# A minibinder for a Streptomyces STAS domain

The target, a STAS domain-containing protein from Streptomyces: MALPSPLNLITVNSRRSGDRMVVVLRGAIDYESEDVLRRSLVGALGRSLRGIDLDLREVTFWDCSSLNVLLAVRRTALQEGKTVTIRAASPVVERVCELTETLPLFAASAER

The starting binder, 63 residues long: MEFESGEDFVEYLRRHRRRVERLAILLADLIEHARRAYPGNPREARRYIRQLLRSFVELVRNL

In silico complex, binder last:
Amino acid sequence: MALPSPLNLITVNSRRSGDRMVVVLRGAIDYESEDVLRRSLVGALGRSLRGIDLDLREVTFWDCSSLNVLLAVRRTALQEGKTVTIRAASPVVERVCELTETLPLFAASAER
Amino acid sequence: MEFESGEDFVEYLRRHRRRVERLAILLADLIEHARRAYPGNPREARRYIRQLLRSFVELVRNL
């Protein structure tokens, strides 16, 4: 029996906040969660008028695959005149964003 | 990032030493995590590391 990855347990919750959707992620997010993450973020983006705000305070693992999804969703958002921000981040998310120098891309003032 | 030759890539690495160091630290951290996630199961660890490397290369191209 093939063992399932223990890193594939995530939860995604979305709520409307005016013209934006707030998306709360919880758990360990890696390449096996890529499709779920991408579909959830694209769906929230589509339901928003101005973009999405990510609450990542409960994320326990974050890697290159997770960040690649975020970068791709951000590119799509910009093409539609929308934005993707990170409103809160756990230490593991902050570390990956620091090492990759990507946090400014998800700041509220990042319009490009 | 686009490079016309290997010499252009080496010059980029020299000019951006701190960024290259940070990315190497990230990769090392993730590889270490992968090895700890599959103790006693090197086949699964290698499979995971291959996917991790694929994602890492994609990320570097997107930065």

The binder lays two helices across the target. Helix 1 meets target F61 and the stretch from R95 to E101, while helix 2 meets target D30, Y31 and the helix bearing C64, L67 and N68. Every structure and binding outcome here is computed from a model, and none is measured.

Mutations are always in the binder. Each variant is built on and compared with the reference, the leading design at that point, which changes only where stated.

## The two helices

Binder S55 contacts target C64, S65 and N68, L59 contacts target C64, L67 and N68, and L63 grazes target L71, T100 and T102. What do S55Y, L59Y and L63S do together?

Prediction: They are strongly disfavored by the calculation. Y55 hydrogen-bonds to target E34 and Y59 to the backbone of target T100, while S63 loses touch. The rings may be too bulky here, though no mutation is isolated.

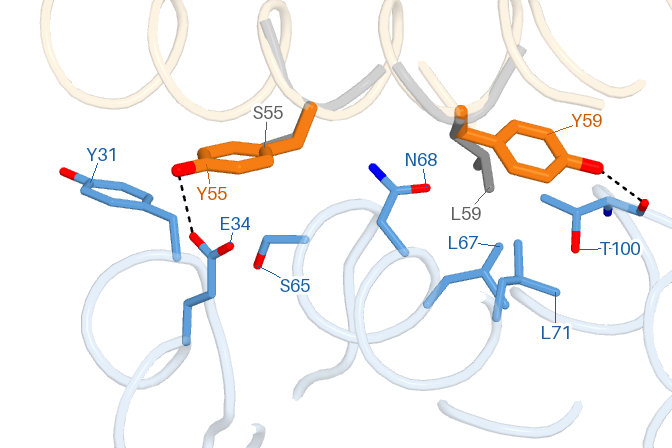
L59Y and S55Y near target Y31, E34, N68 and T100, with old side chains gray, new ones orange and target residues blue. The close-ups each come from a single predicted structure, whose polar contacts are dashed; only those that persist from model to model count as bonds in the text.

Binder R19 forms a salt bridge with target E101, R47 bonds to target Y31 and E32, and E58 touches target N68. How do R19Y, R47M and E58Q fare?

Prediction: This variant is less likely to bind, by the model. Y19 rests against target T100 and E101, Q58 keeps its neighbor, and M47 disengages. Losing the salt bridges may be the cost.

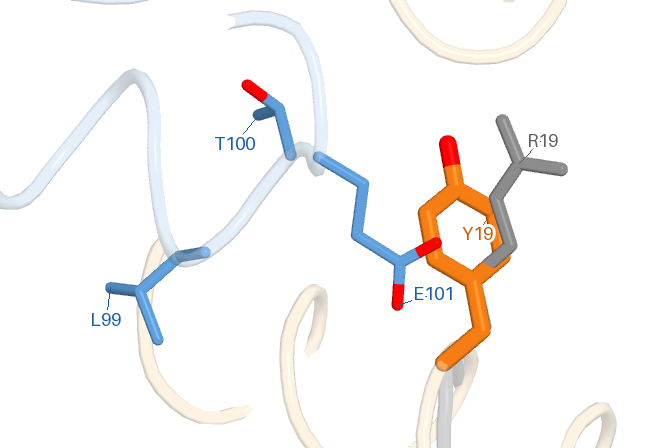
R19Y beside target L99, T100 and E101.

Binder D29 pairs with target R95. Does the longer acid of D29E matter?

Prediction: Modelled binding is about the same. Glutamate keeps the salt bridge, so either length seems to serve.

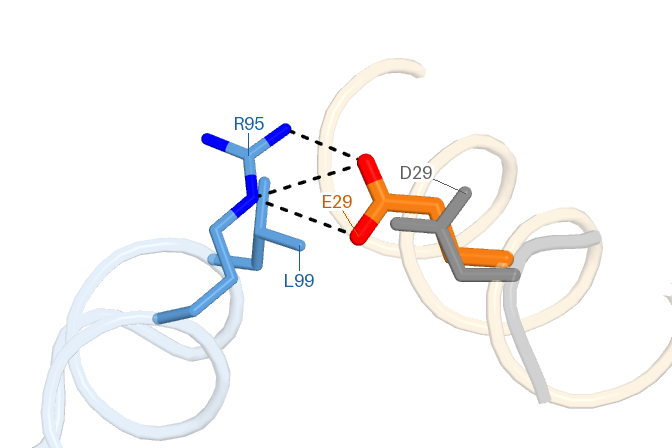
D29E with target R95 and L99.

Binder H33 leans on target F61. What about H33F?

Prediction: The calculation is indifferent. F33 makes no lasting contact, suggesting that the histidine's contact adds little.

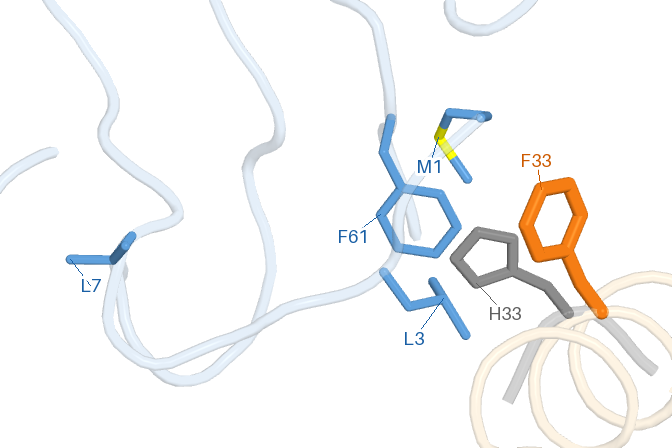
H33F near target L3 and F61.

Binder L26 touches target V96 and L99, L30 touches target F61 and D63, and E58 meets target N68. What follows from L26P, L30A and E58Y?

Prediction: Binding is predicted to weaken sharply, and the model cannot place the binder reliably. Proline may disrupt helix 1, but the other mutations could contribute.

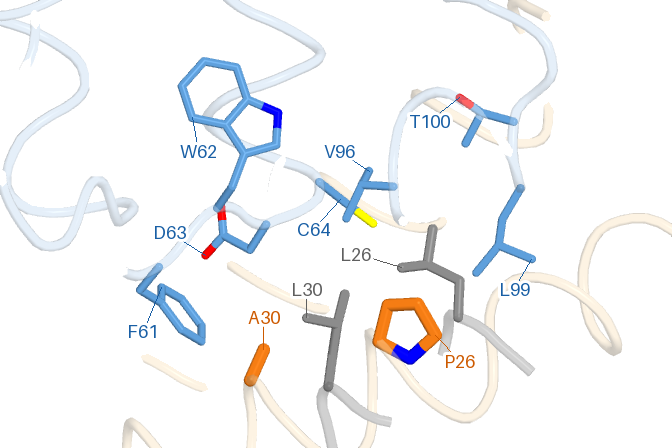
L26P and L30A near target F61, D63, V96 and L99.

Besides L26 on target V96 and L99, the binder has Y38 skimming target S5 and P6, and L59 on target C64, L67 and N68. What of L26E, Y38M and L59A?

Prediction: The variant is far less likely to bind, again with no trustworthy placement. Charging one interface leucine and shortening another plausibly undermines both hydrophobic contacts.

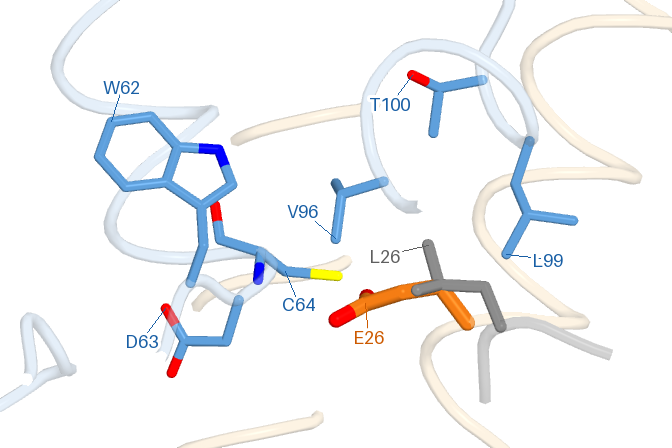
L26E near target V96, L99 and T100.

Binder L13 has no regular target partner, D29 pairs with target R95, and H33 touches target F61. What happens with L13S, D29E and H33A?

Prediction: The combination is predicted to strengthen binding and becomes the reference. S13 stays off the target, E29 keeps the bridge, and A33 only brushes target F61. Binder Y48 gains target F61 and D63, and L52 gains target C64. Those contacts also appeared with the neutral H33F, so they do not explain the gain, and D29E alone was neutral too.

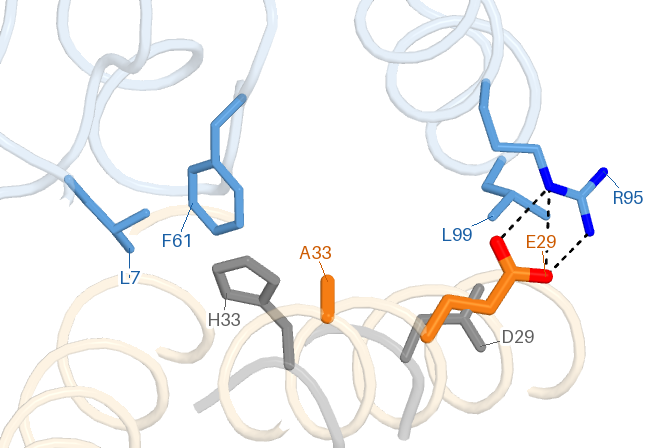
D29E and H33A with target F61 and R95.

## Around target D30, F61 and D63

Binder L30 now touches target D63. How does L30Q compare?

Prediction: There is no appreciable change in modelled binding. Q30 keeps that contact and hydrogen-bonds to the backbone of target W62, perhaps offsetting its lower hydrophobicity.

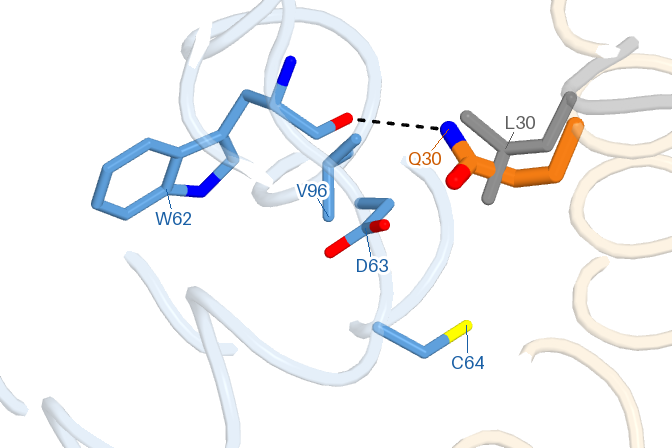
L30Q beside target W62 and D63.

Binder R47 grazes target Y31, Y48 contacts target Y31, F61 and D63, and L59 meets target C64, L67 and N68. What do R47Q, Y48E and L59V bring?

Prediction: The calculation disfavors them heavily. Q47 still grazes target Y31, but E48 sits near the acidic target D30 and D63, and V59 loses target N68. Charge repulsion and a shorter reach probably both hurt.

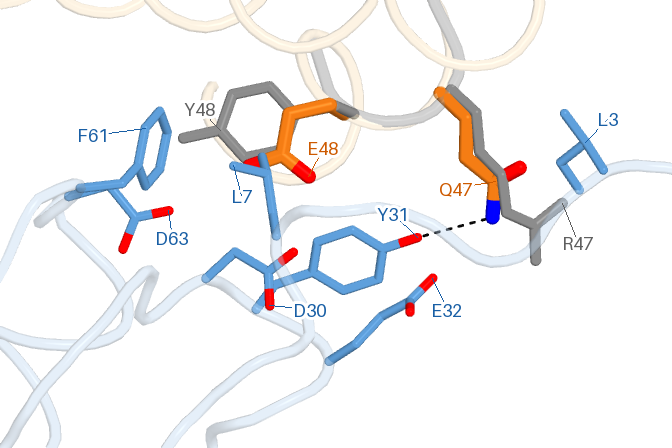
Y48E and R47Q near target D30, Y31 and D63.

Binder L52 lies against target C64. What does L52K do?

Prediction: It is predicted to weaken binding. K52 forms salt bridges with target D30 and D63, but binder Y48 trades target F61 and D63 for D30, and binder L63 leaves target T100. The charge pairs apparently fail to repay the lost packing.

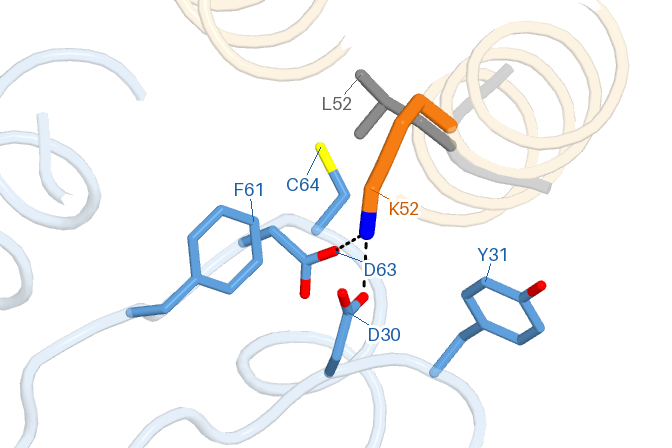
L52K with target D30, D63 and C64.

## The E101 loop and the rest of the interface

In this reference, binder R19 only just reaches target E101. What about R19V?

Prediction: The calculation favors it, and it becomes the reference. V19 nestles against target T100 and E101, and the binder shifts. Binder R15 and R18 now engage target E101 and L30 regains target F61, while I25 leaves target L99 and L26 leaves target V96. A compact, branched side chain seems to permit a better seating.

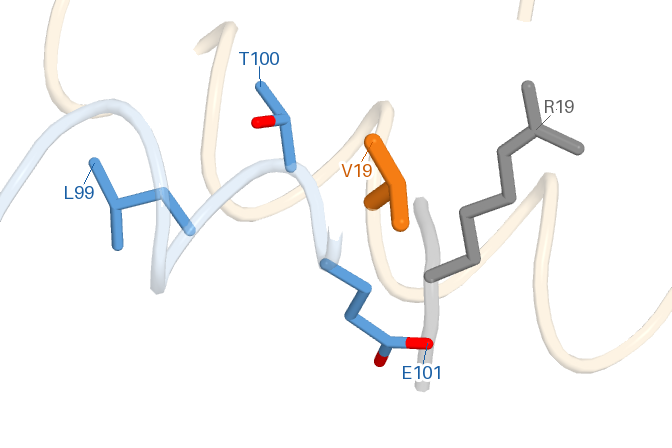
R19V beside target T100 and E101.

Binder V10 has no stable target contact, L30 now touches target M1 and F61, and F56 skims target C64. How do V10L, L30Q and F56M fare?

Prediction: The variant is less likely to bind. L10 remains off the target, Q30 keeps both neighbors, and M56 settles on target C64. Binder R15 loses target E101 and L63 loses target T100, but the cause cannot be assigned.

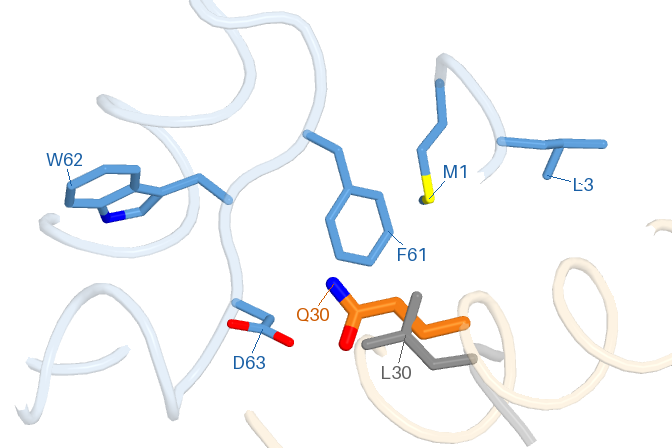
L30Q near target M1 and F61.

Binder E58 rests against target N68. What does E58H change?

Prediction: Binding is predicted to weaken greatly. H58 still touches target N68, but the binder shifts, separating its R15 and R18 from target E101 and V19 from target T100. The local contact does not explain why.

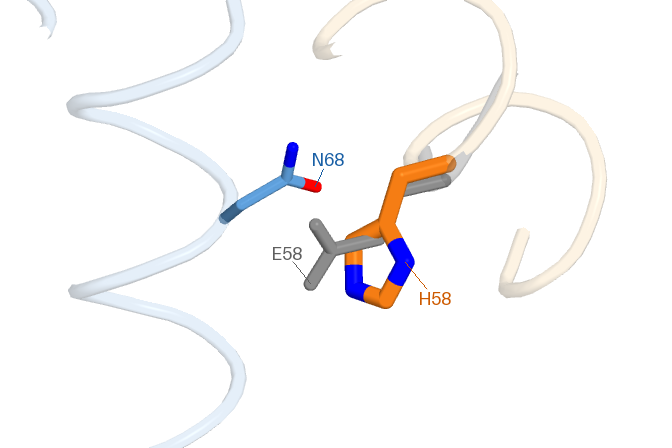
E58H with target N68.

Binder E44 makes no sustained contact with the target. Does E44L matter?

Prediction: Modelled binding is essentially unchanged, and L44 also stays clear. The bridge from binder E29 to target R95 disappears, hinting that it is dispensable.

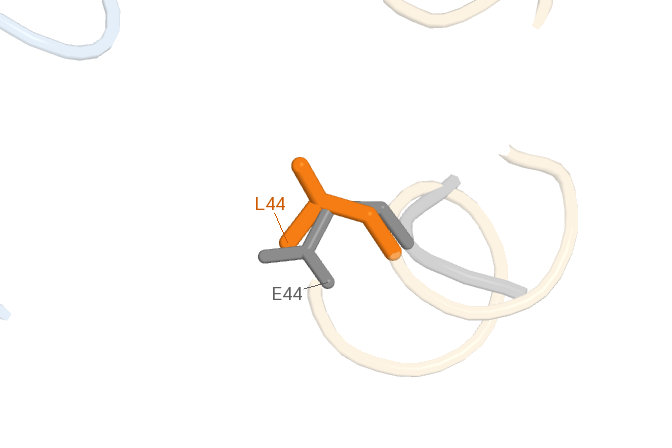
E44L, with no target residue close enough to be drawn.

With binder L30 against target M1 and F61, what does L30Q alone do in this reference?

Prediction: This time it is disfavored. Q30 again bonds to the backbone of target W62, but loses target M1, and binder Y48 loses target L3. The shift has apparently given position 30 more hydrophobic surroundings, which suit leucine.

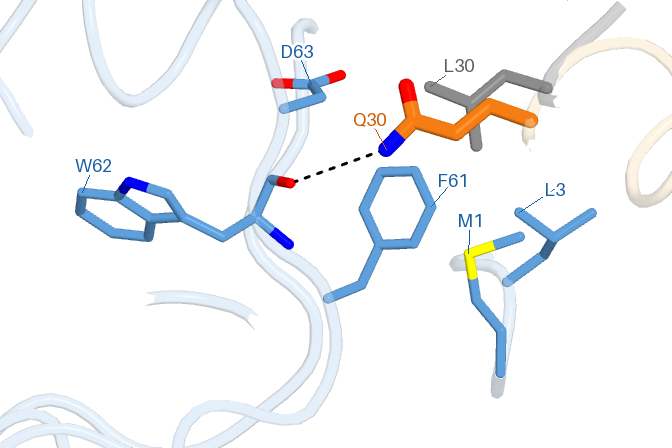
L30Q with target M1, F61 and W62.

Binder R22 touches target L99 and pairs with target E101, L30 meets target M1 and F61, and A37 grazes target L3. What of R22S, L30F and A37D?

Prediction: The variant is much less likely to bind. F30 and D37 keep the same neighbors, while S22 retains target L99 without the salt bridge, a plausible source of the loss.

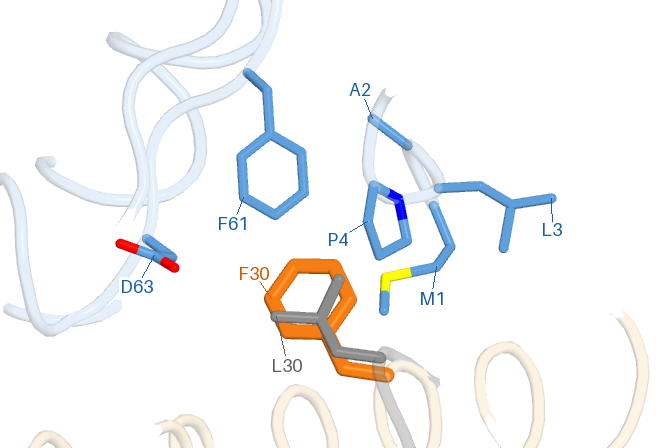
L30F near target M1, L3 and F61.

Binder V19 contacts target T100 and E101, E29 pairs with target R95, and F56 skims target C64. What follows from V19T, E29H and F56P?

Prediction: They are strongly disfavored, and no dependable complex emerges. Proline may break helix 2, though its effect is not isolated.

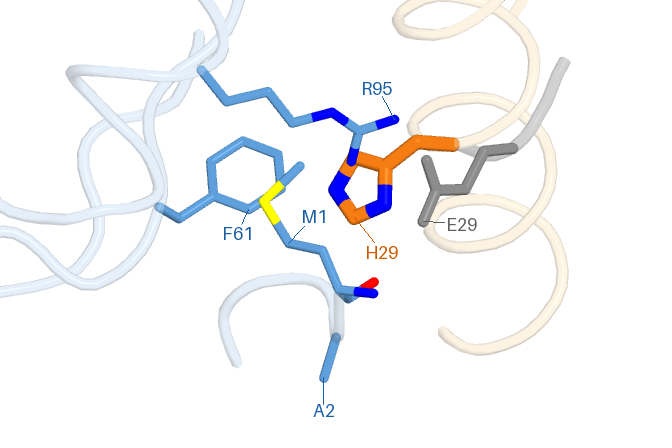
E29H, laid onto the earlier design's pose, near target F61 and R95.

Binder R22 spans target L99 and E101. What does R22N do by itself?

Prediction: It is predicted to weaken binding markedly. N22 still touches target L99 and hydrogen-bonds to its backbone, but the bridge to target E101 is gone. Together with R22S, this suggests a need for a long, positive side chain.

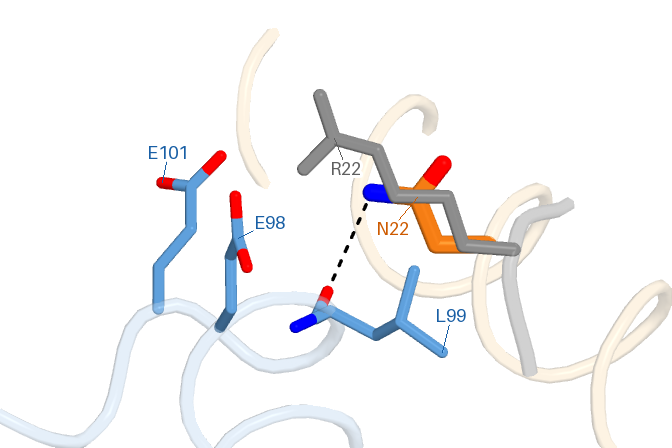
R22N with target L99 and E101.

Binder V19 sits against target T100 and E101. How does V19A compare?

Prediction: It is less likely to bind, by the model. A19 loses contact and the binder slides toward its earlier seating, with R15 and R18 leaving target E101. Valine therefore seems to supply useful packing as well as making room.

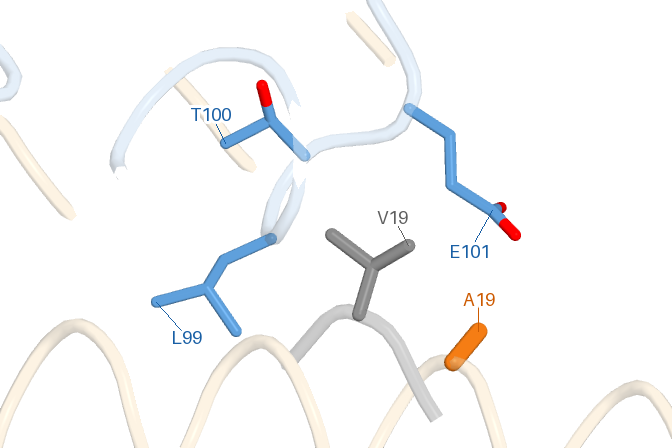
V19A beside target T100 and E101.

## What this target wants

The best design overall carries L13S, R19V, D29E and H33A, and is predicted to bind better than the start, with a confidently modelled interface: MEFESGEDFVEYSRRHRRVVERLAILLAELIEAARRAYPGNPREARRYIRQLLRSFVELVRNL

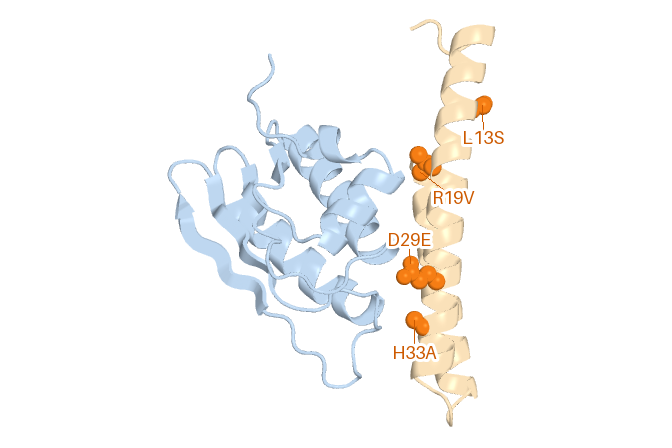
The final complex, with the target pale blue, the binder pale orange and the changed side chains as orange spheres.

On helix 1, the predictions favor valine at binder position 19 against target T100 and E101, and arginine at 22 bridging to target E101, joined there by binder R18. They favor leucine at 30 against target M1 and F61. Binder L26 covers target L99, while the acid at 29 appears less important and position 33 needs no ring.

On helix 2, they favor keeping leucine over lysine at 52, and glutamate over histidine at 58 beside target N68. Binder Y48 against target D30 and Y31, and S55 and L59 against the target's C64 helix, also look worth keeping, although the evidence for these and for L26 comes only from combined mutations.

The calculations argue against prolines within the helices, an acid facing target D30 and D63, and giving up hydrophobic packing merely to add a hydrogen bond or salt bridge.